Biochemist: A proline on the target nestles against the binder's only tryptophan. The target is a lambda repressor-like DNA-binding protein from Burkholderiales, possibly just one domain of it, and its partner is a 64-residue minibinder with two helices.

Target: MKSKNPQNPTPTLTDAGQSFDAHAAEPAPPQTLEPWSGEVSEQFAVRPGGLLTAALVQCAAERGQSFTEMCCELGYSYPYLNLLMNGVRPVSQISDDFARACAAYLRVPRMSILMMAGRITPADLMEPGVYAPQTIGPAFQVVLSDPAWGPLVTEELREASMPSKYALVKMYEKVVAKKLLPEMDIAALQVEVEAMQTHIRAIQAALAEKKRMKLSSTH

Starting binder: RLRLRRFFDSPLSRLFLRFMRRWIREARELGFDDDSIDEIEDILEDMYEFFMDEFDELYRRRNR

Folding the sequences together gives this model.
């Protein structure tokens, strides 16, 4: 008997590929936005993922391409791209395949596309579930079981929020030199950052080599 | 951050800068340490300069 109008204040995730409540943002009204002008405008600036759509518009304009020509080169339909450009379809929910197409079109790494789209945020680099009760609970029990530390944990601390319990466990770990909680996923961030830097450096080196060859071609 | 001294005054450039500031702010709020923030800033600065240089070069080529 549960209706399609849930009373819960906590939104459920949809299969639209969003990991948080991006749909709470107002969709663009059905009024015609555009037409395609080939120029970046303020309406892109106010939309989620607007940096990606603005970059696509700018690249197409610099190549002298119509909107249809850009769609053809990306390999995606006019209606699909139009919904992204109008803000009706959330850019933060783009597929891996579309991100690859954008990366090829803009000549940048796919990681850059995902960041510009808002599909990857700093929160996505955090270790999943770091504040979850199933993560903190067992670690907190180790603190409670410690003969020196357990008696210091008050009833207030036993009822504290998960972030507060996390902080207590982290302080305990540092003092007694134990590892009880997973670290923040800084290592995953470092790997992605290094891959991006390597790619950017390779592009910069290729451009510099191109300039040197151009200058040295004077007989 | 000084590597952004070459600021291109365009709508795309201003949008990119706003994106970079938001990304860094969100990372700080999540508790990323200063070394991680510095690395993120370097990447975002490189992305900015790469994009702006590519678009500037394309523009000059098309307008000749």
């Amino acid at each position: 008997m549960k209706s399609k109008n849930p009373q819960n204040p906590t939104p459920t995730l949809t299969d639209a590929g969003q990991s948080f409540d991006a749909h709470a943002a107002e969709p663009a009204p059905p009024q015609t936005l555009e037409p395609w002008s080939g120029e970046v405008s303020e309406q892109f600036a106010v939309r989620p993922g607007g940096l990606l759509t603005a970059a696509l518009v700018q690249c197409a304009a610099e190549r002298g391409q119509s909107f249809t020509e850009m769609c053809c080169e990306l390999g995606y339909s006019y209606p699909y791209l139009n919904l992204l450009m109008n803000g009706v379809r959330p850019v933060s929910q783009i597929s891996d395949d579309f991100a690859r197409a954008c990366a090829a079109y803009l000549r940048v790494p796919r990681m850059s596309i995902l960041m510009m789209a808002g599909r990857i945020t700093p929160a996505d680099l955090m270790e999943p579930g770091v504040y979850a009760p199933q993560t903190i609970g067992p670690a907190f029990q180790v603190v409670l079981s410690d003969p020196a530390w357990g008696p210091l944990v008050t009833e207030e601390l036993r009822e504290a929020s998960m972030p507060s319990k996390y902080a207590l466990v982290k302080m305990y770990e540092k003092v007694v030199a134990k590892k009880l909680l997973p670290e923040m996923d800084i290592a995953a961030l470092q790997v992605e950052v290094e891959a991006m830097q390597t790619h950017i450096r390779a592009i910069q080196a290729a451009l510099a080599e191109k300039k040197r060859m151009k200058l040295s071609s004077t007989h | 951050r000084l590597r952004l001294r070459r600021f291109f005054d365009s709508p795309l450039s201003r949008l990119f800068l706003r994106f970079m500031r938001r990304w860094i702010r969100e990372a700080r709020e999540l508790g990323f340490d200063d070394d991680s923030i510095d690395e993120i800033e370097d990447i975002l600065e490189d992305m900015y300069e790469f994009f702006m240089d590519e678009f500037d070069e394309l523009y000059r080529r098309r307008n000749r």

Structural biologist: That proline is the target's Pro122. Every structure and binding verdict here comes from computation, not measurement. Each binder mutant is compared with the parent, the best design so far.

Biochemist: Take W23Y+F51E. In helix 1, Trp23 touches the target's Met115, Ile120, Thr121, Pro122 and Leu125; in helix 2, Phe51 touches its Val108 and Met116. What happens?

Structural biologist: Predicted affinity decreases sharply, and no reliable binding arrangement emerges. A smaller ring and a charge among nonpolar groups could both contribute.

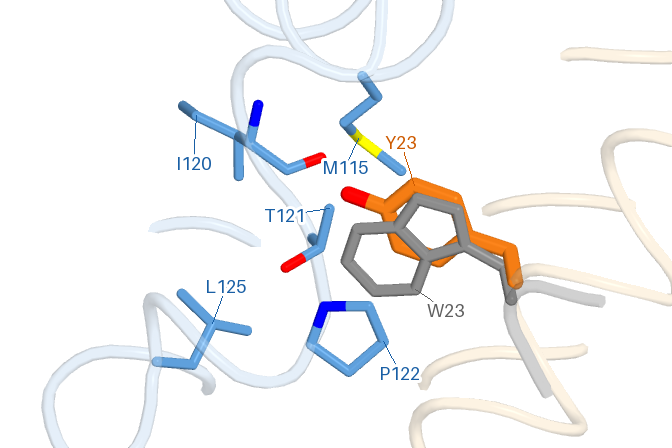
W23Y overlaid on the parent's pose, with the old side chain gray, the new orange, and target residues including Met115 and Pro122 blue. Dashes in these pictures mark polar contacts in a single prediction; only those that persist from model to model count as bonds in the text.

Biochemist: And W23S alone, at that same patch?

Structural biologist: It is strongly disfavored by the calculation. Again the binder cannot be placed with confidence. Serine is probably too small and polar to cover the surface under the indole.

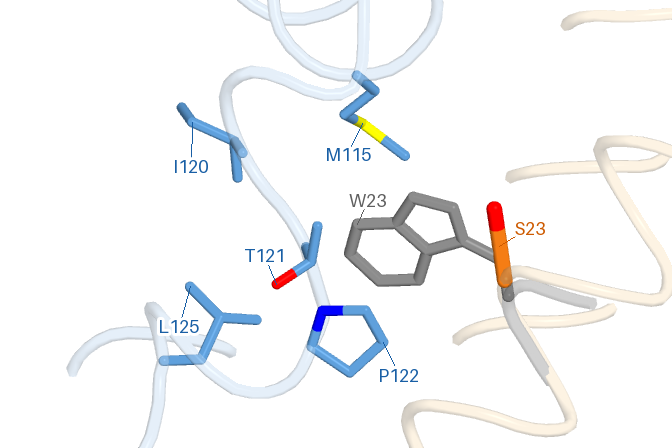
W23S overlaid on the parent's pose, beside target Met115, Pro122 and Leu125.

Biochemist: What about A27I? Ala27, one turn along, rests on the target's Pro122.

Structural biologist: That is expected to reduce affinity. Isoleucine still meets Pro122, but the binder shifts and its Ile43 leaves target Val193 and Met196. There seems to be little room for a branched side chain.

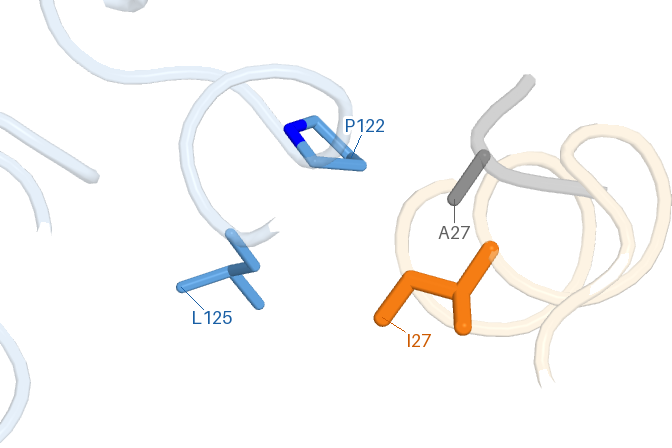
A27I beside target Pro122 and Leu125.

Biochemist: How does I43Y fare, where helix 2 meets the target's Val193 and Met196?

Structural biologist: Predicted affinity increases, and this mutant becomes the parent. Tyr43 keeps Met196 and trades Val193 for target Met115 and Ile200. The longer aromatic side chain probably bridges these nonpolar residues better.

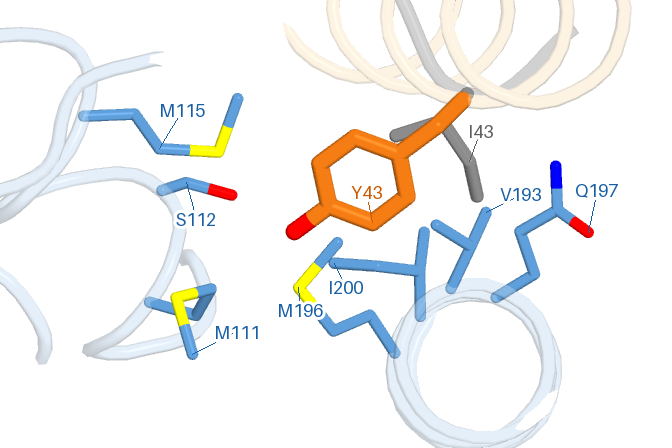
I43Y among target Met115, Val193, Met196 and Ile200.

Biochemist: What of R18N+W23Y? Arg18 in helix 1 forms a salt bridge with target Glu42, and Trp23 covers the patch around Pro122.

Structural biologist: The pair is expected to reduce affinity greatly. Asn18 has no lasting partner. Tyr23 hydrogen-bonds to the backbone of target Ile120 but loses Leu125. Either the missing salt bridge or the smaller ring may be responsible.

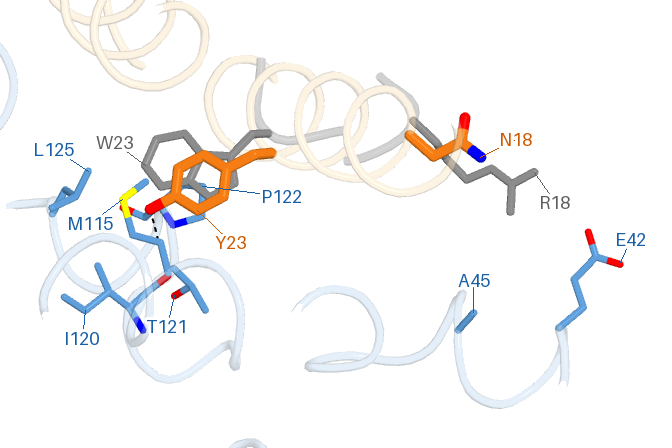
R18N+W23Y with target Glu42, Met115, Ile120 and Leu125.

Biochemist: Y43F removes the hydroxyl from the ring lying against target Met115, Met196 and Ile200. Does it matter?

Structural biologist: Predicted affinity is about the same, so Tyr43 stays. Phenylalanine retains Met115 and Met196, suggesting that the ring matters more than the hydroxyl.

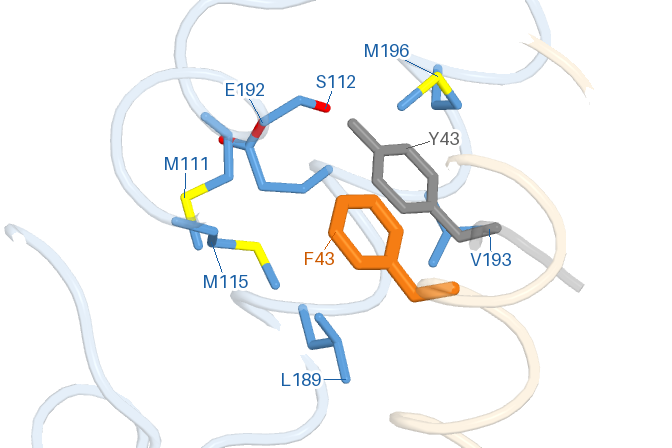
Y43F near target Met115 and Met196.

Biochemist: And F50H+L58A, in helix 2? Phe50 contacts the target's Val108, Ile203, Gln204 and Leu207, and Leu58 its Glu62.

Structural biologist: The calculation shows no real preference, and the parent stands. His50 keeps Val108 and hydrogen-bonds to the backbone of target Arg107, while Ala58 only grazes Glu62. The binder shifts and loses its Arg18 salt bridge. Gains and losses may cancel.

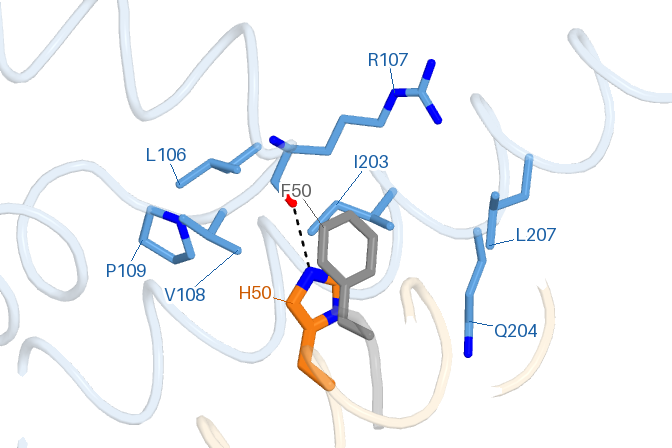
F50H with target Arg107, Val108 and Ile203.

Biochemist: How about F51Y+R62Q? Phe51 sits against target Leu106, Val108 and Met116; Arg62, near the binder's end, has no stable contact in this parent.

Structural biologist: This mutant is disfavored by the calculation. Tyr51 touches target Ala55 and Met116, Gln62 stays unengaged, and the binder's Arg18 salt bridge disappears. A hydroxyl may suit this nonpolar pocket poorly, though the changes aren't separated.

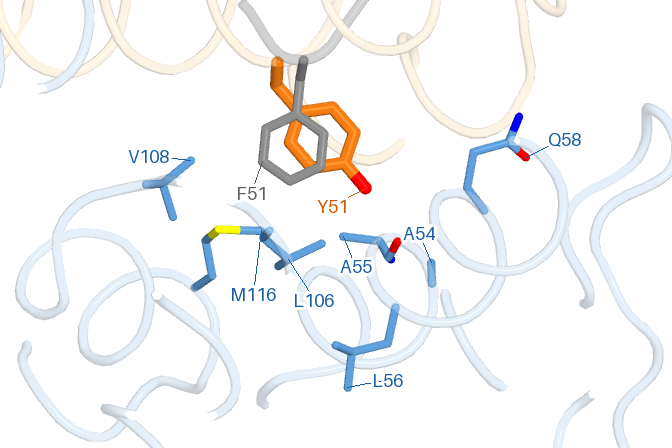
F51Y among target Ala55, Leu106, Val108 and Met116.

Biochemist: Back in helix 1, Leu15 lies on the target's Ala45 and Leu51. What does L15F do?

Structural biologist: Predicted affinity decreases. The ring keeps both partners and adds target Trp36, Gly50 and Ala54, yet the binder's Glu26 loses Pro122. Extra bulk here may disturb the seating farther along the helix.

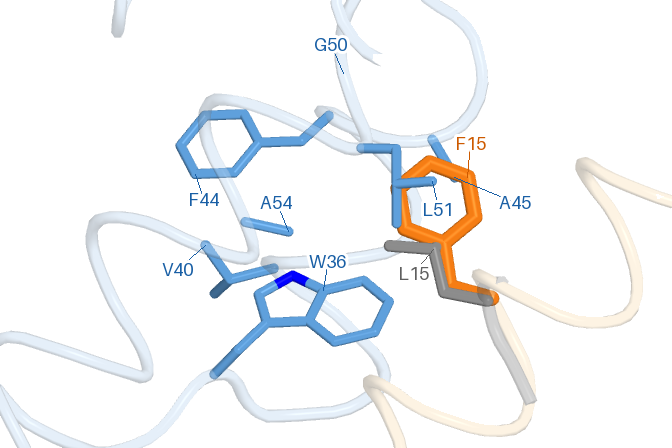
L15F near target Trp36, Ala45, Leu51 and Ala54.

Biochemist: And F32I? From the binder's loop, Phe32 reaches target Pro122, Leu125, Met126, Met184 and Leu189.

Structural biologist: It is expected to reduce affinity. Isoleucine holds only Met126, presumably because it lacks the ring's reach.

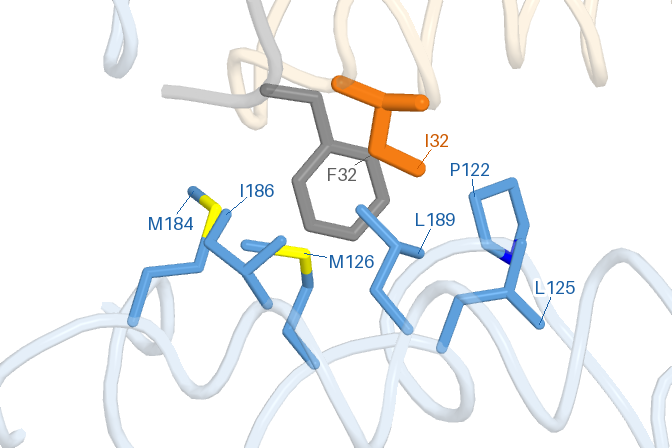
F32I with target Leu125, Met126, Met184 and Leu189.

Biochemist: What about F16M+Y43F? Phe16 in helix 1 touches the target's Leu51, and Tyr43 its Met115, Met196 and Ile200.

Structural biologist: The calculation disfavors the combination. Met16 still meets Leu51, and Phe43 keeps those partners while adding target Gln197, but the binder's Leu30 loses target Met126. Since Y43F alone is neutral, F16M is the likelier cause; a flexible chain may fit less snugly than a ring.

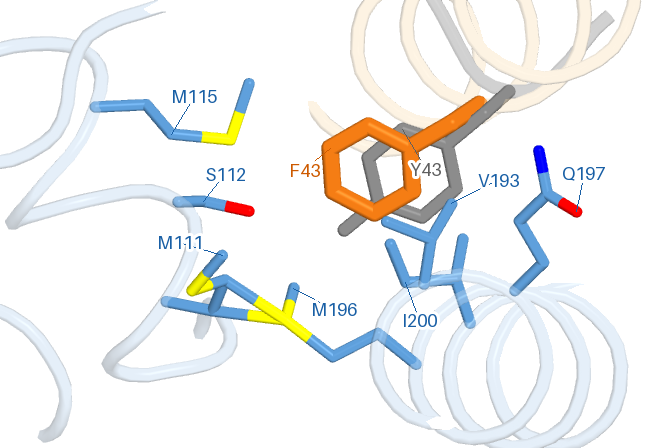
Y43F beside target Met115, Met196, Gln197 and Ile200.

Biochemist: How does L15E do, replacing the leucine on target Ala45 and Leu51?

Structural biologist: There is a large decrease in predicted affinity. Glutamate touches the same residues, but the binder moves. Stripping water from a carboxylate against nonpolar neighbors is probably costly.

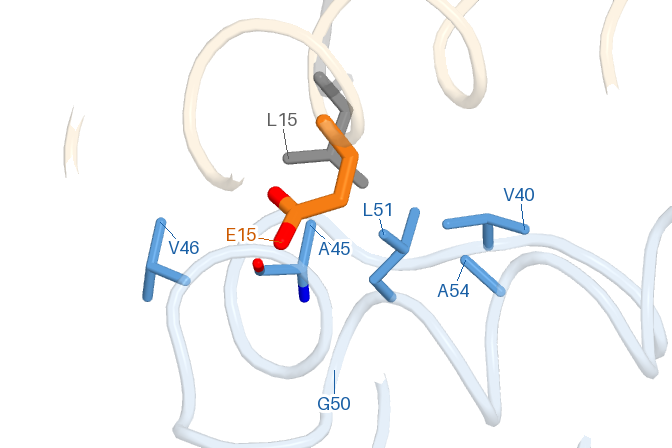
L15E next to target Ala45 and Leu51.

Biochemist: And D35T? Asp35, early in helix 2, makes no consistent target contact.

Structural biologist: Predicted affinity is essentially unchanged, and the parent is kept. Threonine finds no steady partner either, so this position probably contributes little.

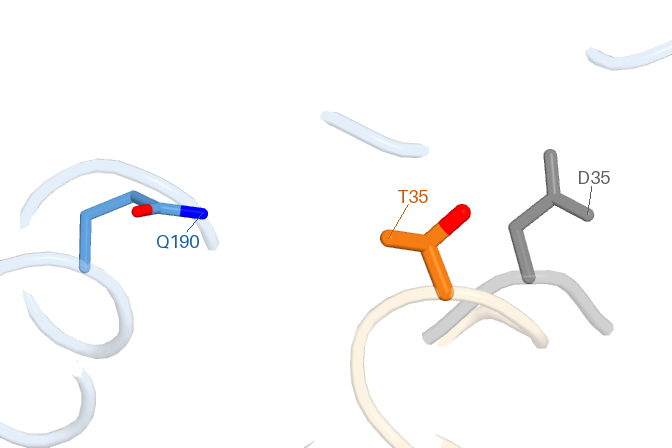
D35T with target Gln190.

Biochemist: What about F50H+R61E? Phe50 lies against target Val108, Ile203, Gln204 and Leu207, while Arg61, late in helix 2, has no lasting contact.

Structural biologist: This is expected to enhance affinity greatly, and both changes join Tyr43 in the new parent. His50 hydrogen-bonds to the backbone of target Arg107 and rests on Pro109, while the binder's Phe51 loses Val108. Glu61 has no steady partner, so contacts don't fully explain the gain. Arg61 lies near target Lys210 in the starting model, so reversing its charge may ease repulsion. With F50H+L58A neutral, neither change can take sole credit.

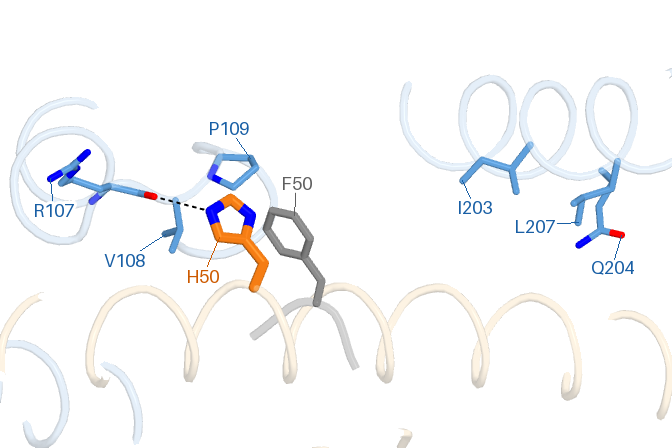
F50H beside target Arg107, Val108, Pro109 and Ile203.

Biochemist: And L15A+E39I? Leu15 now touches target Trp36, Ala45 and Leu51, while Glu39 in helix 2 just brushes target Ile200.

Structural biologist: Predicted affinity decreases. Ala15 hardly reaches Ala45 and Leu51, Ile39 picks up target Leu189, Gln190 and Val193, and the binder shifts. The new packing may not repay the loss of leucine, though neither change is seen alone.

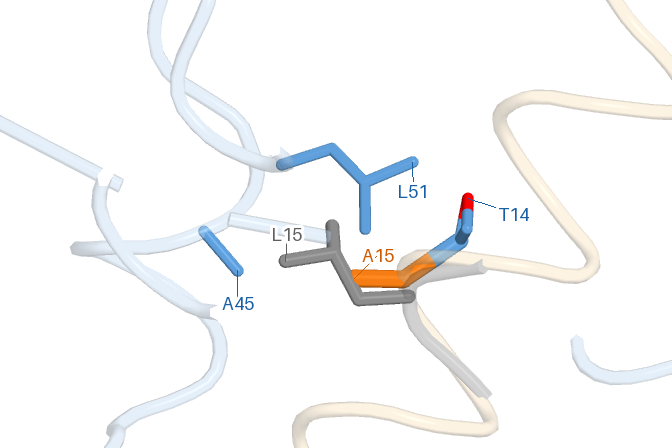
L15A, with the parent overlaid on the new pose, near target Ala45 and Leu51.

Biochemist: Which design comes out best overall?

Structural biologist: The one carrying I43Y+F50H+R61E, which the calculation strongly favors over the start.

Its sequence: RLRLRRFFDSPLSRLFLRFMRRWIREARELGFDDDSIDEIEDYLEDMYEHFMDEFDELYRERNR

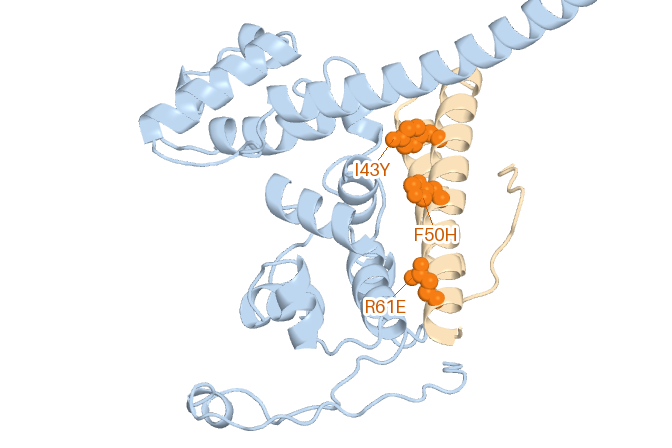
The final complex, with the target pale blue, the binder pale orange, and the side chains from I43Y+F50H+R61E as orange spheres.

Biochemist: So what does this target want from a binder?

Structural biologist: The predictions favor a broad nonpolar face with closely matched side chains. On helix 1, that means Trp23 over the target's Met115 and Pro122, a small Ala27 beside it, and a medium-sized Leu15, probably with an aromatic Phe16, against target Leu51. In the loop, they favor the reach of Phe32.

On helix 2, they favor an aromatic ring at 43 against target Met115 and Met196, and probably phenylalanine at 51 against Met116. Histidine at 50, bonding to the target's Arg107 backbone, is favored together with glutamate at 61. The salt bridge from binder Arg18 to target Glu42 may also be worth keeping.

They argue against shrinking binder positions 23 or 32, enlarging 15 or 27, and putting charge into the nonpolar patches. Additional contacts alone don't guarantee higher predicted affinity.